The target was hydroxyisourate hydrolase, an enzyme that acts in the breakdown of urate. The binder was an antibody Fv, a heavy-chain and a light-chain variable domain. The structures and the outcomes described here all came from computation, not from measurement.

Target sequence: MLAERRRFRLPWRHAQGRDMMAGGISIHAVDVASGRPAQGLRVEIWRIDPDSSRIADGRLGANGVLDHPIVQGAGVTAGEYEVLFHLGEFFADSDGFLTVTPFRFRIKNVDEHFHLPLKFTRWGYSLFRGA

Starting binder sequence: VH: EVQLVESGGGLVQPGGSLRLSCAASGFTVNDFDMSWVRQAPGKGPEWVANIMYYSSLIHYVDSVKGRFTISRDNAKNSLYLQMNSLRAEDTAVYYCARDGPSDLGFAYWGQGTLVTVSS VL: DIQMTQSPSSLSASVGDRVTVTCRASEFIEKYLNWYQQKPGKAPKVLIYAANQLASGVPSRFSGSGSGTDFTLTISSLQPEDFATYYCQQDQKMPFTFGQGTKLEIK

The predicted pose of the binder on its target:
């Protein structure tokens, strides 16, 4: 029997008006002290190995999500990546504890989707690769 | 007021060395990506190197790798470019420029310092 | 490395003219394209960033357009102080690269 369930091997699919996410990087951020999505938070996504390329640079929308072609895989190749969350700017606090929060990870299989759910306060954050 | 002032340029023989300095005021150098950009006579600018503010990652244009070293000194609020094994094609005005994380391109430049590499 | 090609290399125009300068990238750079003005003996000055965003203090007669690989700088009504050399520059991929320049001269 060679039939496989495609669900276990297929990239994540998005139900909100998008047909398919074959790979890509998605961002969702929530300020957990206020319970609000992080609208306006600047996010940069760089590939830092093997080259040094800006793949995305944008601000999160009202739902705290990055709206950029990178979510569907545009510009994503195998390599090492770094996401920069501009939390100091978001809080508009030049004396604040958090300034720019990096998250580095490796992509080997470009067909996988990488969801990055950031939860933060002025004093810290959590970020674990999501589903 | 943001200001950048370069110094250390001059005439040097091929194979020689120079150290350029860039004194910054009106901002903290360590809070920004900082770049060196050069412009040879009659030519357009060429980005040479940068040092990134949060991780100190350093990047160079290929023509200077192994010869030039960018660095910064937060106590002196200054950026440096150590230039070794200089060649005639390194002759240019060297600018220091503030880059990121401002997202505004190179919004601030110094007045430049001339480096002439000639026998 | 991403090659940036400007056209034309020089341009003669009169005060009041509408002027366009183009810039082509050898690879897709999305919107990560800046425009600079440079006058003799001076450092470049940013006019436009992110393809179409006007930098602070730059007159509204300057505008930028384009995405992907083809970009345009427009001066809607040329003024005497606009005679300079103009450069495009991509900041999507290191090494960051500039076009060869467009010299704008008075006719």
């Amino acid at each position: 029997m060679l039939a496989e369930r495609r669900r276990f091997r297929l990239p994540w699919r998005h139900a909100q008006g998008r047909d398919m996410m074959a790979g890509g990087i998605s961002i969702h951020a929530v300020d957990v002290a206020s319970g609000r999505p992080a609208q306006g938070l600047r996010v940069e996504i760089w590939r830092i190995d093997p080259d040094s390329s800006r793949i995305a640079d944008g601000r999160l929308g009202a739902n705290g999500v990055l709206d950029h072609p990178i979510v569907q895989g545009a510009g994503v190749t195998a390599g090492e990546y770094e996401v920069l969350f501009h939390l100091g700017e978001f809080f508009a606090d030049s004396d604040g504890f958090l300034t720019v929060t990096p998250f580095r990870f490796r992509i080997k299989n470009v067909d996988e989707h990488f969801h990055l759910p950031l939860k933060f306060t002025r004093w810290g954050y959590s970020l674990f690769r999501g589903a | 007021e943001v200001q950048l002032v370069e110094s250390g340029g001059g005439l040097v023989q091929p194979g020689g060395s120079l150290r350029l300095s860039c004194a910054a005021s009106g901002f903290t150098v360590n809070d920004f990506d900082m770049s060196w950009v050069r412009q040879a006579p009659g030519k357009g600018p060429e980005w040479v190197a940068n040092i990134m503010y949060y991780s100190s990652l350093i990047h160079y244009v290929d023509s200077v790798k192994g010869r030039f070293t960018i660095s910064r000194d937060n106590a002196k609020n200054s950026l440096y470019l150590q230039m070794n094994s200089l060649r005639a094609e390194d002759t240019a005005v060297y600018y220091c420029a503030r880059d990121g994380p401002s997202d505004l391109g190179f919004a601030y430049w110094g007045q430049g310092t001339l480096v002439t590499v000639s026998s | 490395d991403i090659q940036m090609t400007q056209s034309p290399s020089s341009l003669s125009a009169s005060v009041g003219d509408r002027v366009t300068v183009t810039c082509r990238a050898s690879e897709f750079i999305e919107k990560y394209l800046n425009w600079y003005q440079q006058k003799p003996g001076k450092a470049p000055k940013v006019l436009i960033y992110a393809a179409n965003q006007l930098a602070s203090g730059v007159p509204s007669r300057f505008s930028g357009s384009g995405s992907g690989t083809d970009f345009t700088l427009t001066i809607s009504s040329l003024q005497p102080e606009d005679f300079a050399t103009y450069y495009c520059q991509q900041d999507q991929k290191m090494p960051f690269t500039f076009g060869q320049g467009t010299k704008l001269e008075i006719k």

Residues were numbered sequentially along each chain. The site on the target was mostly strand surface, with R42, E44, W46 and I48 close to R54, D57, R59, E82, L84 and R104. Loop residues D51, S52, H68 and T99 lay around it. It therefore offered charges of both signs, along with greasy and aromatic patches.

In the starting model, heavy-chain Y53 and Y54 covered target V100, E82 and L84, while H59 hydrogen-bonded to S52. Heavy-chain P101 and D103 met R42. On the light chain, E30 reached H68, Y32 lay against R54 and D57, D91 and Q92 bonded to R54, K93 paired with D51, and M94 sat on W46 and S52. Each mutant below was compared with the parent sequence, meaning the best design up to that point.

## Mutant 1: heavy-chain L57R with light-chain M94I

Carrying L57R and M94I, the binder was predicted to form a stronger interaction with the target than the parent sequence did. Heavy-chain L57, in CDR-H2, had only grazed target R104. R57 formed a salt bridge with E82, although it also sat near the like charge of R104. Light-chain M94, in CDR-L3, had packed on W46 and S52; I94 kept the backbone bonds to S52 but lost W46. The new charge pairing with E82 may have helped, but the two mutations were not separated. Both were carried forward.

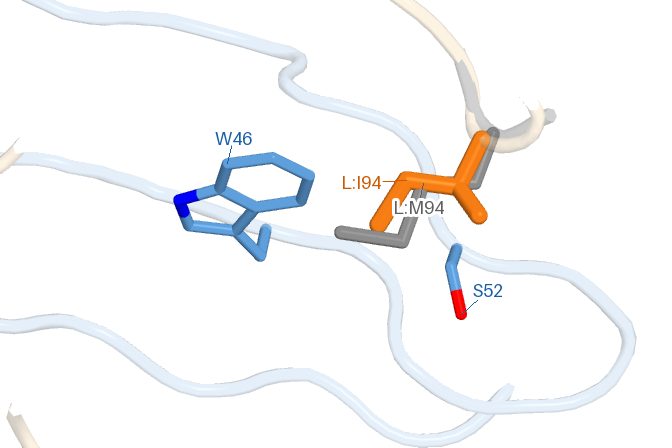
Close-up of light-chain M94I, with the old side chain in gray, the new one in orange and target residues W46 and S52 in blue. Here and below, any dashes link polar atoms that lie close in one sampled model; the discussion ignores those that don't recur across predictions.

## Mutant 2: heavy-chain P101D with S102A

In silico, P101D and S102A together were expected to leave affinity for the target about the same. In CDR-H3, the backbone of P101 had hydrogen-bonded to target R42; D101 merely brushed that residue, and A102 made only slight contact with R42 and R59. Elsewhere, heavy-chain M52 gained packing on W46, and D103 gained a salt bridge with R54 and packing on D57. These gains may have offset the lost bond. The parent sequence stayed as it was.

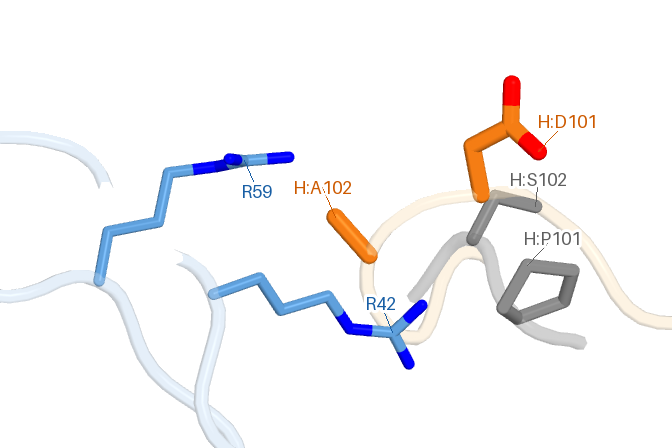
Heavy-chain P101D and S102A near target residues R42 and R59, with the old binder laid onto the new pose.

## Mutant 3: heavy-chain P101N

In the P101N variant, the interaction with the target was predicted to be preserved, at about the parent's level. The hydrogen bond to target R42 came from the binder's backbone at position 101, and it was there with either residue. That probably explains why exchanging a proline for a polar asparagine made little difference. The mutation was not carried forward.

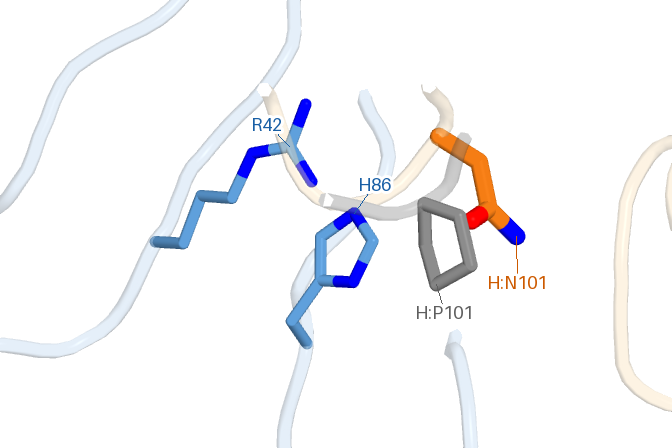
Close-up of heavy-chain P101N with target residues R42 and H86.

## Mutant 4: light-chain F96W

Were F96W made, recognition of the target was predicted to improve. F96, in CDR-L3, had made only marginal contact with target W46, whereas W96 packed against it. The larger aromatic side chain plausibly suited this aromatic neighbor. The change had a cost, since light-chain Q92 no longer packed on R54. W96 joined the parent sequence.

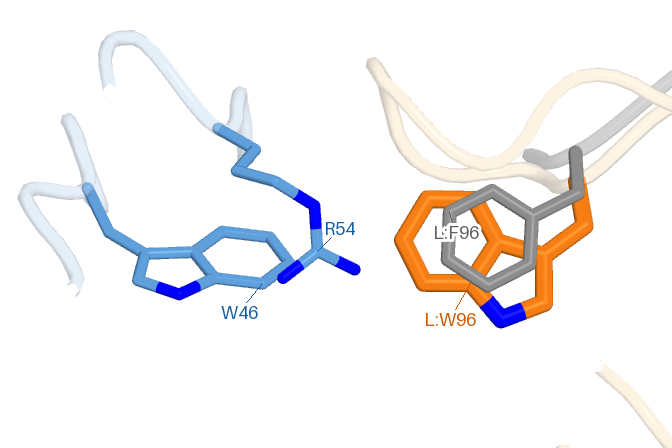
Close-up of light-chain F96W with target residues W46 and R54.

## Mutant 5: heavy-chain D31F with M52H

Carrying D31F and M52H, the binder was predicted to interact more weakly with the target than the parent sequence did. Neither D31, in CDR-H1, nor M52, in CDR-H2, had held a steady contact. F31 packed on target T99, and H52 lightly touched L84, but heavy-chain Y54 lost its packing on L84. Losing that greasy contact may have outweighed the new one, though the pair leaves open which mutation was responsible. The parent sequence was kept.

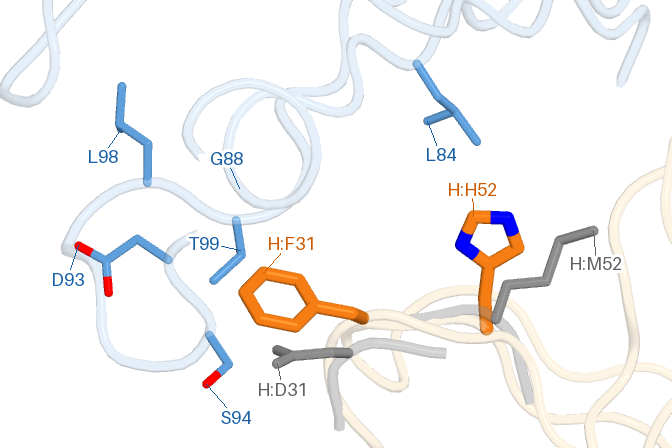
Heavy-chain D31F and M52H near target residues L84, G88, D93, S94, L98 and T99, with the old binder laid onto the new pose.

## Mutant 6: heavy-chain S102D with light-chain K31Y

In silico, S102D and K31Y together were expected to lower affinity for the target. Heavy-chain position 102 made only slight contact with target R42 before and after. In CDR-L1, the K31 side chain had hydrogen-bonded to the backbone of D57; Y31 packed on F8 instead. The whole pose shifted, and heavy-chain Y54 lost its hydrogen bond to E82. The loss of these two polar contacts may have contributed, but the shift obscures the role of each mutation. Neither was carried forward.

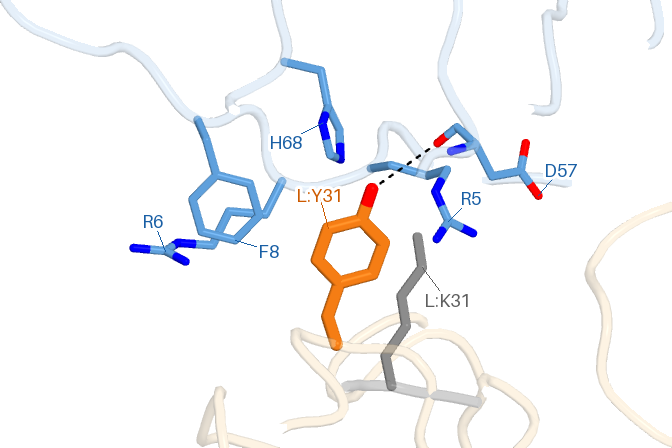
Close-up of light-chain K31Y with target residues R5, R6, F8, D57 and H68.

## Mutant 7: heavy-chain Y54K with R57S

In the Y54K and R57S variant, the interaction with the target was predicted to be greatly weakened. In the parent, heavy-chain Y54 hydrogen-bonded to target E82 and packed on E82 and L84. R57 packed on I48 and formed a salt bridge with E82, near R104. The model could not place either replacement reliably, so their new contacts are unknown. Serine has no charge with which to pair with E82, a likely part of the loss, but the effects of the two mutations cannot be divided. The parent sequence remained.

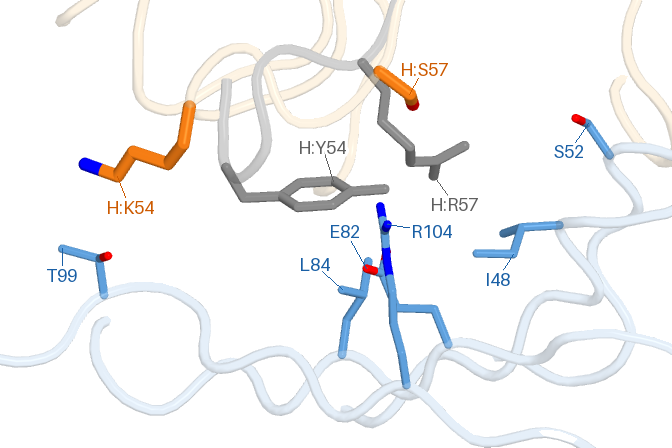
Close-up of heavy-chain Y54K and R57S with target residues I48, S52, E82, L84, T99 and R104.

## Mutant 8: light-chain Y32L with D91G

Were Y32L and D91G made, recognition of the target was predicted to deteriorate severely. Y32, in CDR-L1, had packed on target R54 and D57, and its side chain had hydrogen-bonded to the backbone of D57. L32 kept only the packing on R54. In CDR-L3, G91 preserved the backbone hydrogen bond to R54 that D91 had made. Heavy-chain S102 also gained a backbone bond to R42, evidently without making up the deficit. Leucine lacks the aromatic ring of tyrosine, which may have mattered, but D91G could have contributed too. Both mutations were dropped.

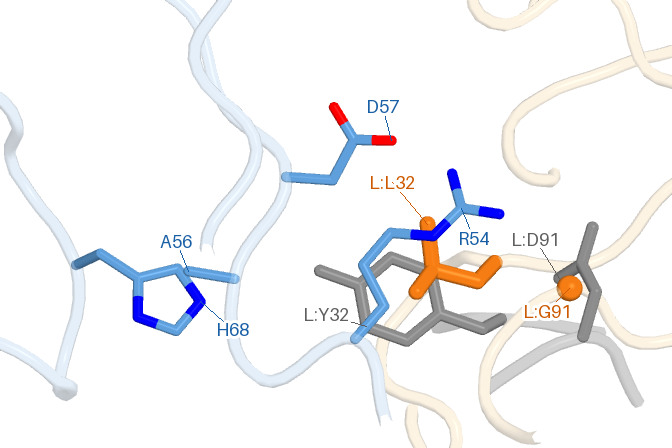
Close-up of light-chain Y32L and D91G with target residues R54, A56, D57 and H68.

## Mutant 9: light-chain K31R with D91P

Carrying K31R and D91P, the binder was predicted to form a weaker interaction than the parent sequence. K31 had hydrogen-bonded to the backbone of target D57, while R31 found no steady contact. P91 kept the backbone bond to R54, and heavy-chain Y53 gained a hydrogen bond to T99. Since arginine is also positively charged, charge alone seems not to have preserved the role of K31. The effect of D91P remained unseparated, and the parent sequence was unchanged.

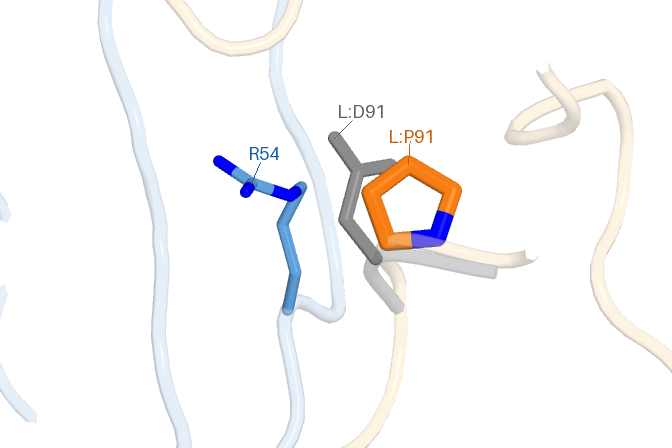
Close-up of light-chain D91P with target residue R54.

## Mutant 10: heavy-chain Y53H with Y54S

In silico, Y53H and Y54S together were expected to leave affinity for the target about the same. H53 still packed on target V100, as Y53 had. S54 only skimmed E82 and L84, giving up the hydrogen bond and packing of Y54. The contacts do not show why that loss carried so little predicted cost. The parent sequence kept both tyrosines.

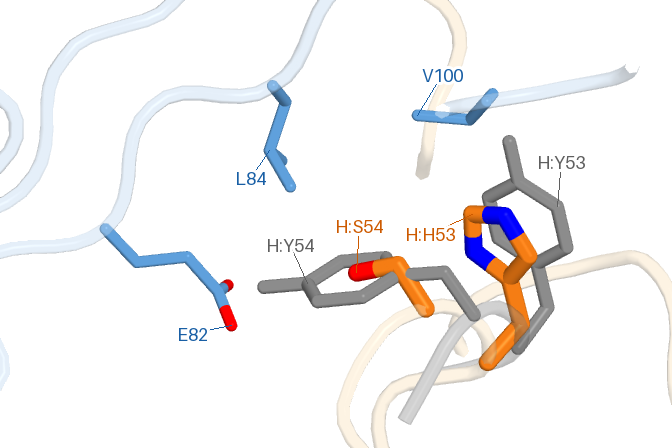
Close-up of heavy-chain Y53H and Y54S with target residues E82, L84 and V100.

## Mutant 11: light-chain Y32S

In the Y32S variant, the interaction with the target was predicted to be weakened. Y32 had packed on target R54 and D57 and bonded to the D57 backbone; S32 held no steady contact. Light-chain D91 gained a salt bridge with R54, but this did not restore the prediction. Serine is probably too small to replace the tyrosine's surface. The mutation was not carried forward.

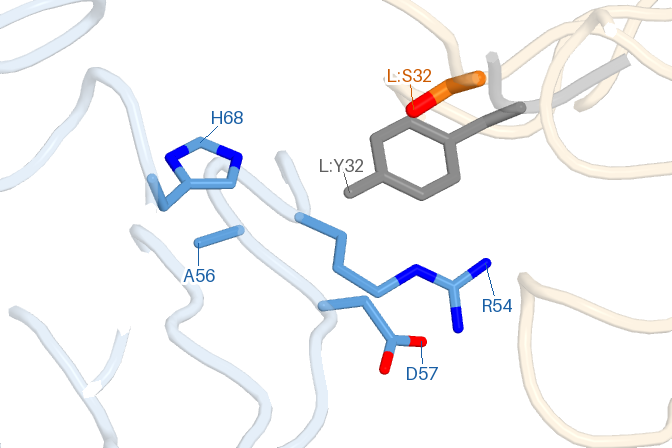
Close-up of light-chain Y32S with target residues R54, A56, D57 and H68.

## Mutant 12: heavy-chain D31F with light-chain Y32F

Were D31F and Y32F made, recognition of the target was predicted to improve. Heavy-chain position 31 had no steady contact before or after. Light-chain F32 kept the packing on target R54 and D57 but lost the side-chain hydrogen bond to the D57 backbone. Meanwhile, heavy-chain Y53 gained a hydrogen bond to T99, and light-chain D91 a salt bridge with R54. Keeping an aromatic ring at position 32 may matter more than keeping its hydroxyl, though D31F was not tested alone. Both mutations entered the parent sequence.

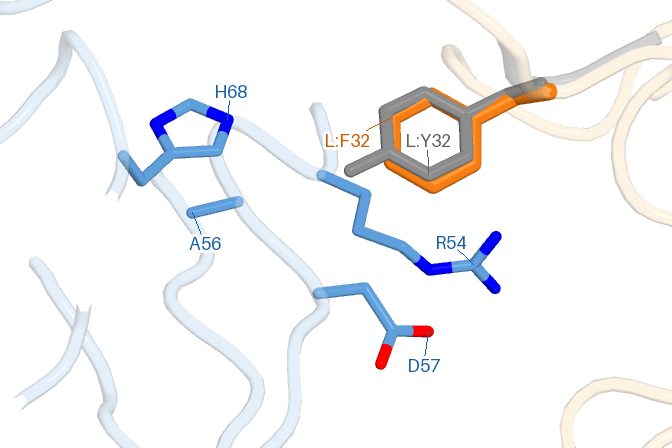
Close-up of light-chain Y32F with target residues R54, A56, D57 and H68.

## Mutant 13: heavy-chain D99L with light-chain K31Y

Carrying D99L and K31Y, the binder was predicted to form a far weaker interaction than the parent sequence. D99, in CDR-H3, had no steady target contact, and neither did L99. Y31 still hydrogen-bonded to the backbone of target D57, as K31 had. The one listed loss was heavy-chain Y54's packing on L84, which does not account for so large a drop. The parent sequence stood.

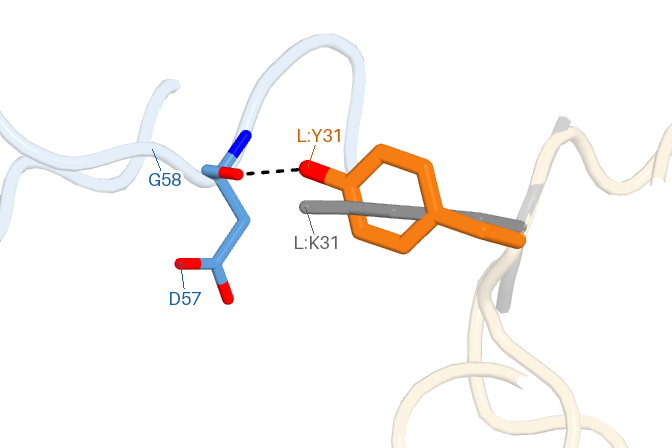
Close-up of light-chain K31Y with target residues D57 and G58.

## Mutant 14: heavy-chain Y53R with P101Y

In silico, Y53R and P101Y together were expected to lower affinity for the target. Y53 had hydrogen-bonded to target T99 and packed on T99 and V100; R53 scarcely met V100. P101 had given a backbone bond to R42 and packing on V100, whereas Y101 packed on W46 and L84 and hydrogen-bonded to E82. The pose shifted, costing heavy-chain M52 its packing on W46 and Y54 its packing on L84. The bulky tyrosine may have displaced these neighbors, but Y53R clouds the cause. Neither mutation was kept.

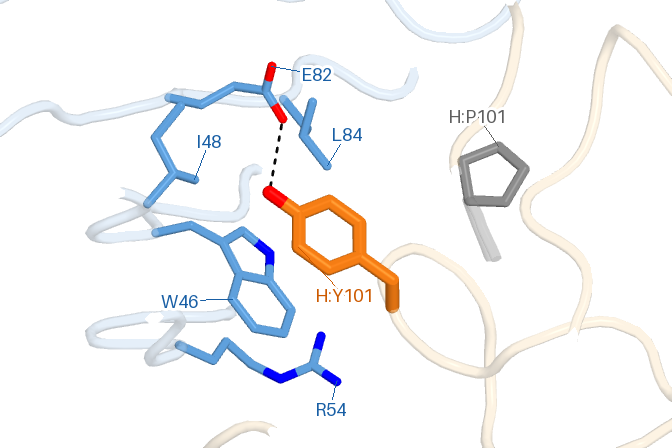
Heavy-chain P101Y near target residues W46, I48, R54, E82 and L84, with the old binder laid onto the new pose.

## Mutant 15: heavy-chain D103G with light-chain K93I

In the D103G and K93I variant, the interaction with the target was predicted to be greatly weakened. D103 had packed on target R42, despite lying near the like charge of D57; G103 made only faint contact with R42 and R54. K93 had packed on D51, while I93 just touched D51, S52 and S53. Light-chain K31 also lost its hydrogen bond to the D57 backbone. Both mutations removed a charge that faced an opposite one, a plausible shared reason for the drop. The parent sequence was retained.

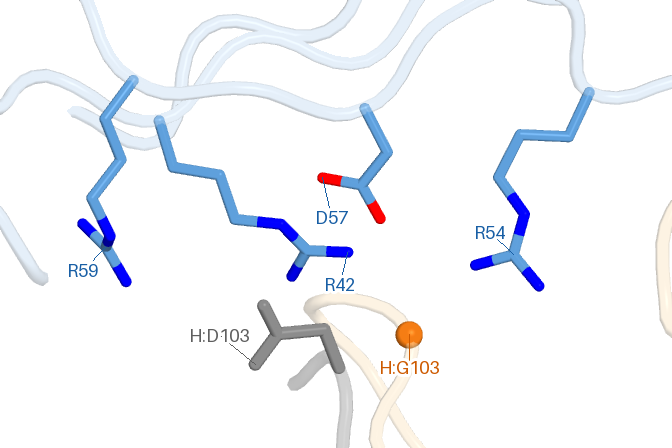
Close-up of heavy-chain D103G with target residues R42, R54, D57 and R59.

## The best design

The best design was the parent sequence set by mutant 12. It carried heavy-chain D31F and L57R with light-chain Y32F, M94I and F96W, and was predicted to bind far better than the start. Its modelled interface earned moderate confidence.

Final binder sequence: VH: EVQLVESGGGLVQPGGSLRLSCAASGFTVNFFDMSWVRQAPGKGPEWVANIMYYSSRIHYVDSVKGRFTISRDNAKNSLYLQMNSLRAEDTAVYYCARDGPSDLGFAYWGQGTLVTVSS VL: DIQMTQSPSSLSASVGDRVTVTCRASEFIEKFLNWYQQKPGKAPKVLIYAANQLASGVPSRFSGSGSGTDFTLTISSLQPEDFATYYCQQDQKIPWTFGQGTKLEIK

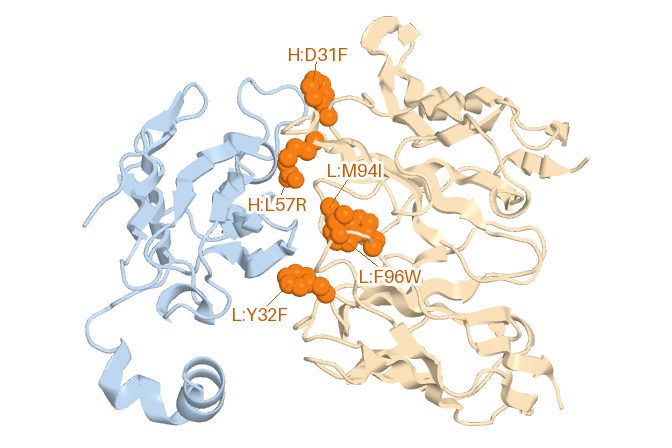
The whole final complex, with the target in pale blue, the binder in pale orange and the side chains that differ from the start as orange spheres.

## What this target wants from a binder

The clearest single-mutation lessons came from the light chain. The predictions favored a large aromatic at position 96, against target W46. At position 32 they favored an aromatic ring over R54 and D57: serine alone was worse, leucine was far worse alongside D91G, and phenylalanine did well alongside D31F.

Charge should match the site. An arginine at heavy-chain 57 suited E82, though it arrived with M94I. Heavy-chain D103 facing R42 and light-chain K93 facing D51 looked worth keeping, but they were only removed together. Light-chain K31 was also best left alone, since every mutant that changed it fared worse, always with a second mutation present.

Heavy-chain 101 tolerated asparagine, and aspartate beside S102A; tyrosine there came with Y53R and a poorer prediction. Heavy-chain 53 and 54 accepted histidine and serine together, while the pairs that put arginine at 53 or lysine at 54 did worse. Heavy-chain D99 is a reminder for caution: a residue without target contacts may still be risky to change.